Student: The target is a helix-turn-helix transcriptional regulator from Treponema: MTKVFYEQKADIPKTDSSKPVRETQQRGTIVFPLQYNLCNTENPSYDLWMHWHTEFEIIHIISGTYNISLENHDFHLSKGDLCIIPGKMIHGDAPVKGSSLYESIVFDIELLRLHSFSPDLFINDILNGNTILENQIKFEKDSDFAQTTDILFSVLKGKPNGYDIISAGLLMVLFGLIKKHGLYTEKRIMPAHKRVRSEQLDLVLNLIRKNYDQNLTLEEMSKIAGLSPKYFCRIFREMTERSPIEYLNWFRVNRACALLRETNDKLPDIAFNCGFNDFSYFIKTFRRYKGMTPLKYRNFDPLRDKNSAVELKDDDSQFEE

The starting design is a 63-residue minibinder: MKKSKKEKEADRQYRIDYYAKQIKYTEAQLAEAIKTGAPEEEIRMIRKQLRVVKGYLARAIAE

Where do they meet?

Tutor: On the target's loops and strands. Binder helix 1 lies against target Trp49 and Pro95, while helix 2 covers Val21, Met50 and Ile90 and forms salt bridges with Arg22, Glu71 and Lys88. All structures and binding effects here are computed predictions, not experimental measurements.

Student: Binder Tyr18 touches target Pro95 and hydrogen-bonds to the Asp93 backbone. Is the swap Y18L a gain, a loss or neutral?

Tutor: A large predicted loss, with no reliable pose to inspect. Leucine may be too small to replace an aromatic ring here.

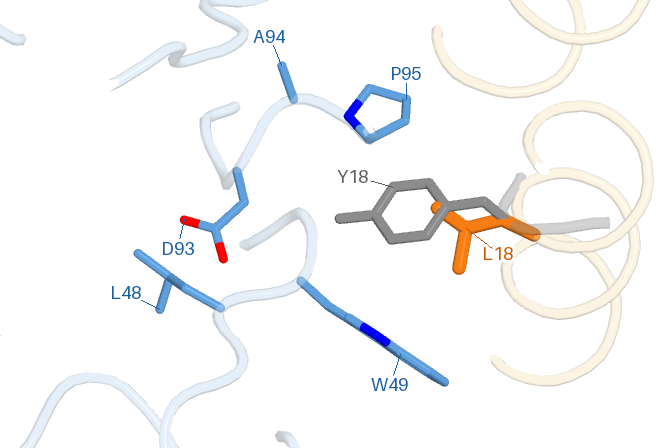
Y18L near target Trp49, Asp93 and Pro95, with the old side chain gray, the new one orange and target residues blue. Only one of the repeated predictions is pictured each time, with dashes for its possible hydrogen bonds; the text counts only contacts that most of the models share.

Student: Binder Lys21 rests on target Trp49. Is binding impaired by K21F?

Tutor: Yes, severely, in the prediction. The binder's placement becomes uncertain, so contacts can't tell us why.

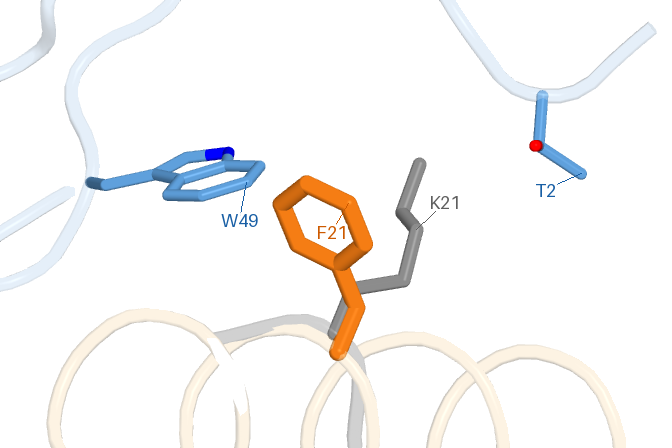
K21F near target Thr2 and Trp49.

Student: Binder Tyr14 lies against target Pro95 and hydrogen-bonds to its backbone. Would Y14H tighten or loosen the grip?

Tutor: Neither is expected. Histidine keeps both contacts, suggesting either polar ring serves, although binder Glu42 loses its salt bridge to target Arg22.

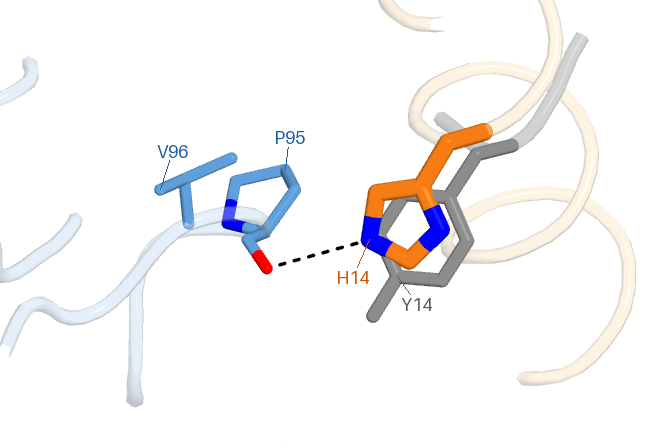
Y14H beside target Pro95 and Val96.

Student: Binder Tyr25 touches target Trp49. Does Y25H hurt binding?

Tutor: No, it's predicted to help. His25 keeps Trp49, touches target Lys19 and hydrogen-bonds to its backbone, a likely extra anchor. This becomes the reference, the best design so far, on which later swaps build.

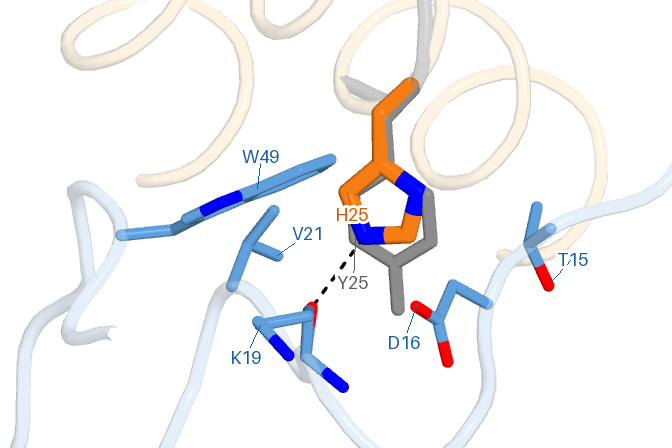
Y25H among target Lys19, Val21 and Trp49.

Student: Binder Gly55 has no lasting target contact. How would you label G55N?

Tutor: Neutral, as modelled. Asn55 grazes target Asn72, and binder Arg59 hydrogen-bonds to that residue's backbone, apparently to little benefit.

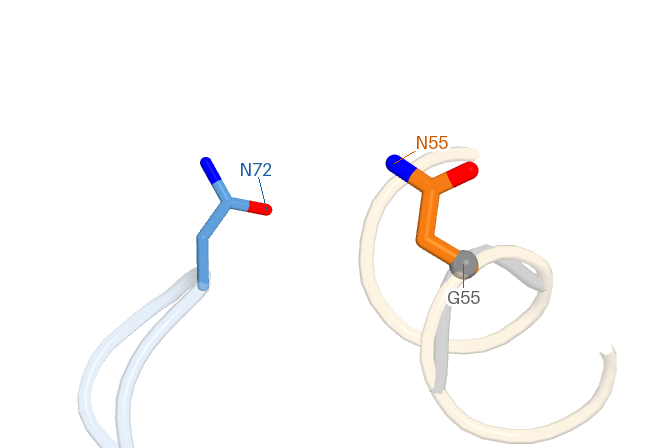
G55N beside target Asn72.

Student: The next step combines H25R, Q29K and Y56W. Binder His25 holds target Lys19 and Trp49, and Gln29 holds Pro20 and Val21. Tyr56 touches Met50, Ser69 and Asn72, and hydrogen-bonds to Glu71, His73 and Asp74. Is binding impaired?

Tutor: Yes, predicted binding falls sharply, and the pose shifts. Arg25 keeps only Trp49, Lys29 has no stable partner, and Trp56 retains the Glu71 hydrogen bond but not those to His73 and Asp74. The lost bonds may matter, but no single swap can be blamed.

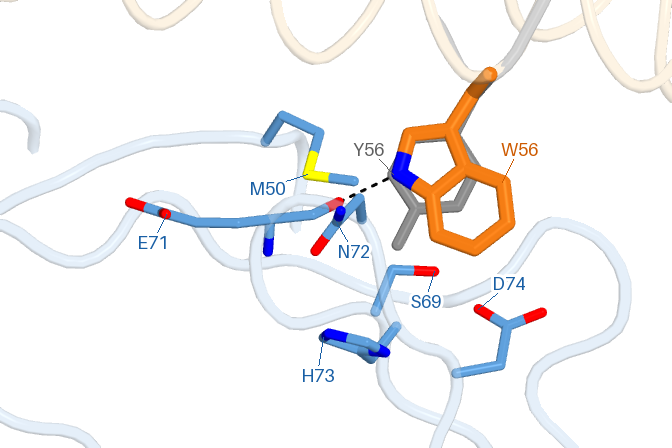
Y56W among target Glu71, Asn72, His73 and Asp74.

Student: Binder Glu32 makes no consistent target contact. Would E32S tighten or loosen the grip?

Tutor: Neither, by the prediction. Serine doesn't engage the target either.

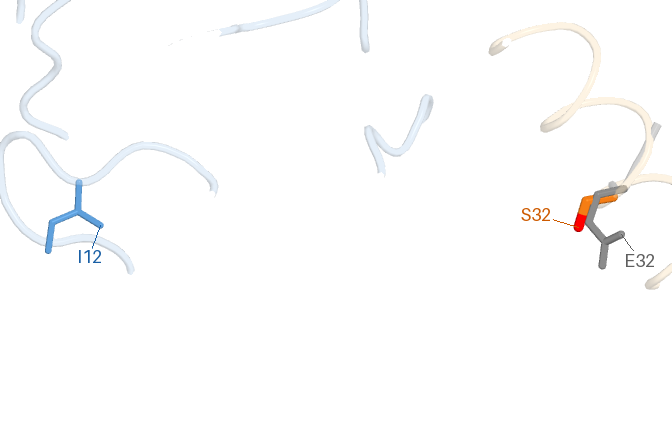
E32S with target Ile12.

Student: Does reversing that same glutamate's charge with E32K hurt?

Tutor: No, computed binding is essentially unchanged. Lysine also finds no partner, so charge here seems unimportant.

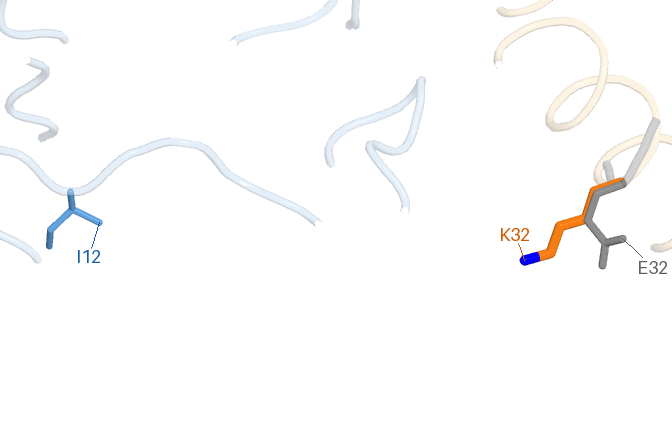
E32K with target Ile12.

Student: Binder Arg15 leans on target Pro95. Is R15P a gain, a loss or neutral?

Tutor: Predicted neutral. Pro15 still touches Pro95. Proline often disrupts helices, but seems tolerated here.

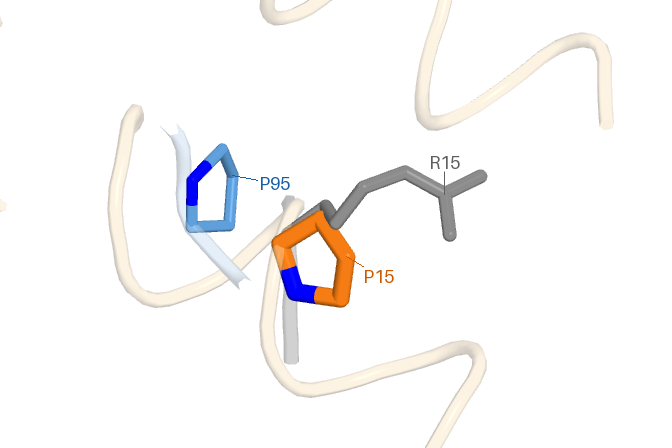
R15P beside target Pro95.

Student: Binder Gln49 sits among target Val21, Met50 and Ile90, hydrogen-bonding to the Met50 backbone. Is binding impaired by Q49L?

Tutor: Not at all; predicted binding is enhanced, and Leu49 joins the reference. It gives up the hydrogen bond but keeps those neighbours and adds target His51 and Trp52. This largely nonpolar pocket probably suits leucine better. Elsewhere, binder Tyr18 trades its bond to target Asp93 for contact with Trp49.

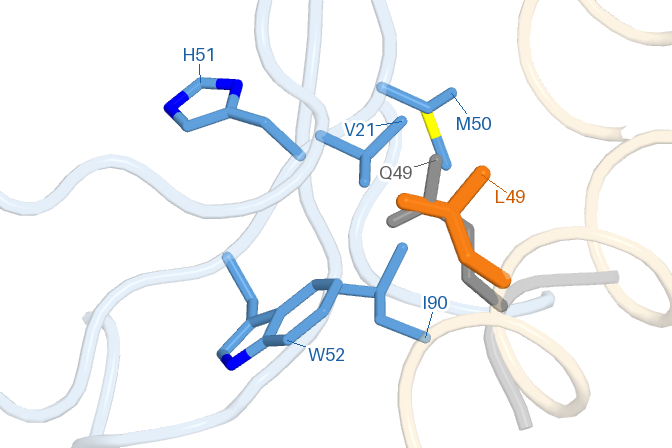
Q49L among target Val21, Met50, His51, Trp52 and Ile90.

Student: So binder Tyr18 now touches target Trp49 and Pro95. Would Y18W tighten or loosen the grip?

Tutor: Neither, as computed, so tyrosine stays. Trp18 keeps both and reaches target Asp47 and Asp93. Given leucine's earlier result, a broad aromatic surface may be what counts.

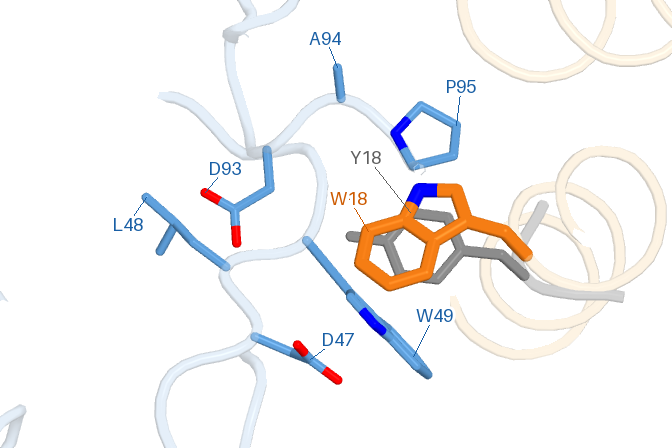
Y18W among target Asp47, Trp49, Asp93 and Pro95.

Student: Binder Lys35 has no regular partner on the target. Does K35R hurt?

Tutor: No, it's predicted to be neutral. Arginine keeps the charge and likewise stays out of the interface.

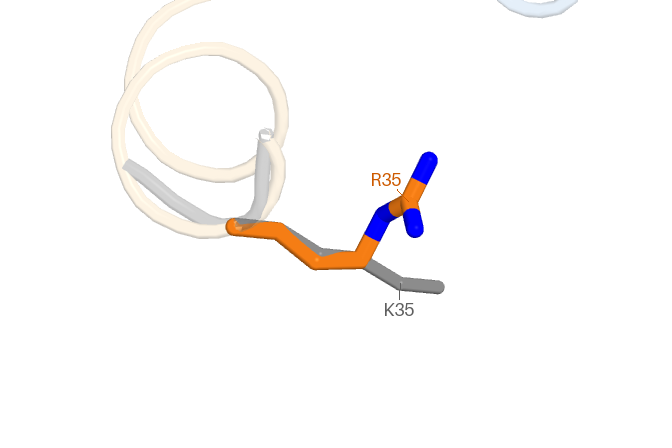
K35R, with no target residue close enough to draw.

Student: Now Y19W, A28K and Q29K together. Binder Tyr19 touches target Pro95, and Ala28 has no stable contact. Gln29 touches target Pro20 and Val21 and hydrogen-bonds to the Lys19 and Val21 backbones. Gain, loss or neutral?

Tutor: A predicted gain, and all three enter the reference. Trp19 spans target Pro95 and Met50, Lys28 stays free, and Lys29 only rests on Val21. Binder Tyr18 regains its Asp93 bond and touches Ala94 instead of Trp49. Tryptophan's wider packing may help, but this step can't separate the swaps.

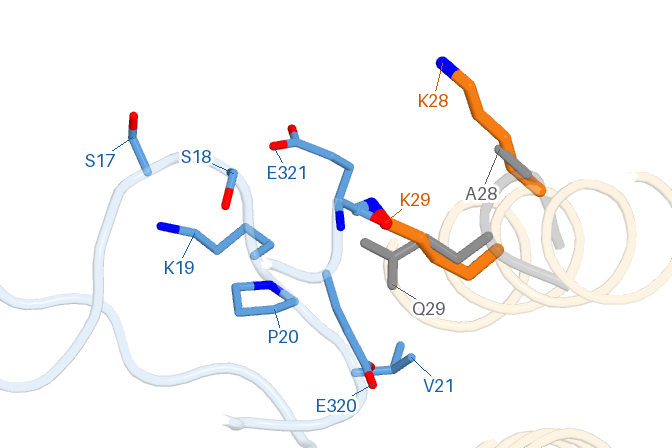
Q29K and A28K near target Lys19, Pro20, Val21, Glu320 and Glu321.

Student: Take Q22L, H25Y and E41Y. Binder Gln22 touches target Trp49 and hydrogen-bonds to the Met50 backbone, His25 holds Lys19 and Trp49, and Glu41 pairs with Lys88. Is binding impaired?

Tutor: Yes, heavily, according to the prediction. Leu22 touches target Pro13 and Met50 without the hydrogen bond. Tyr25 keeps Trp49 and the Lys19 bond, while Tyr41 exchanges the salt bridge for a hydrogen bond to target Arg22. Losing the original polar anchors may be the cost.

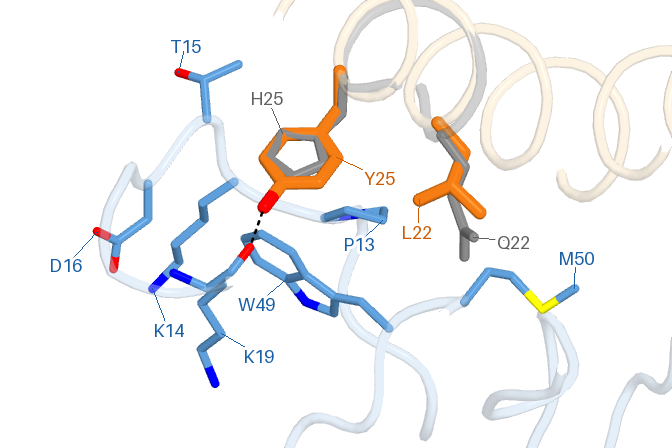
H25Y and Q22L near target Pro13, Thr15, Lys19, Trp49 and Met50.

Student: Would H25Y alone, at that contact with target Lys19 and Trp49, tighten or loosen the grip?

Tutor: Neither is predicted, so His25 stays. Tyr25 keeps both partners and makes the Lys19 backbone bond it lacks in the starting design, so that bond may matter more than which ring supplies it. This also points to Q22L, E41Y or the combination for the previous loss.

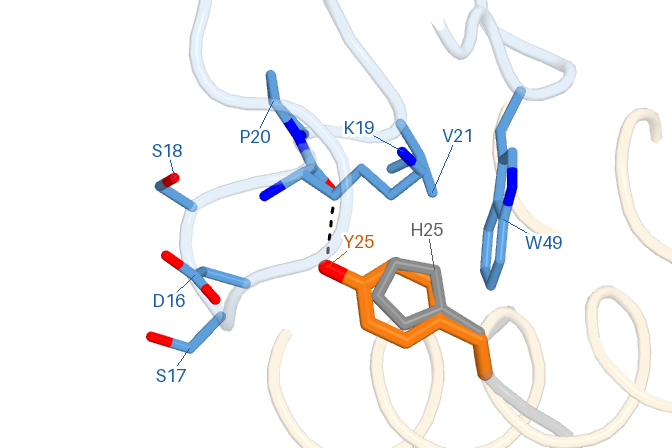
H25Y beside target Lys19 and Trp49.

Student: Which design comes out best overall?

Tutor: The one carrying Y19W, Y25H, A28K, Q29K and Q49L. It has a confidently modelled interface and is predicted to bind far better than the start: MKKSKKEKEADRQYRIDYWAKQIKHTEKKLAEAIKTGAPEEEIRMIRKLLRVVKGYLARAIAE

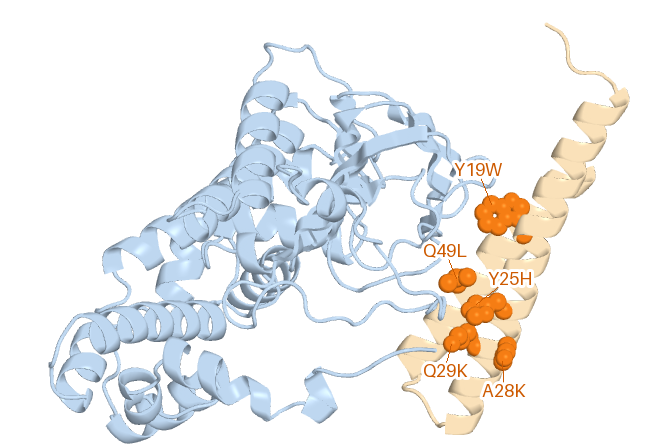
The final complex, with the target pale blue, the binder pale orange and side chains that differ from the start as orange spheres.

Student: What does this target want from a binder?

Tutor: On binder helix 1, the predictions favor aromatic rings at 14, 18 and 19 around target Pro95, and a polar ring at 25 that bonds to the target's Lys19 backbone. On helix 2, they favor leucine at 49, between target Val21, Met50 and Ile90.

They also lean toward keeping the hydrogen bonds of binder Gln22 and Tyr56 and the salt bridge of Glu41, though that evidence comes from combined swaps. They disfavor leucine at binder position 18 and phenylalanine in place of Lys21, and show little to gain from the swaps at 15, 32, 35 and 55.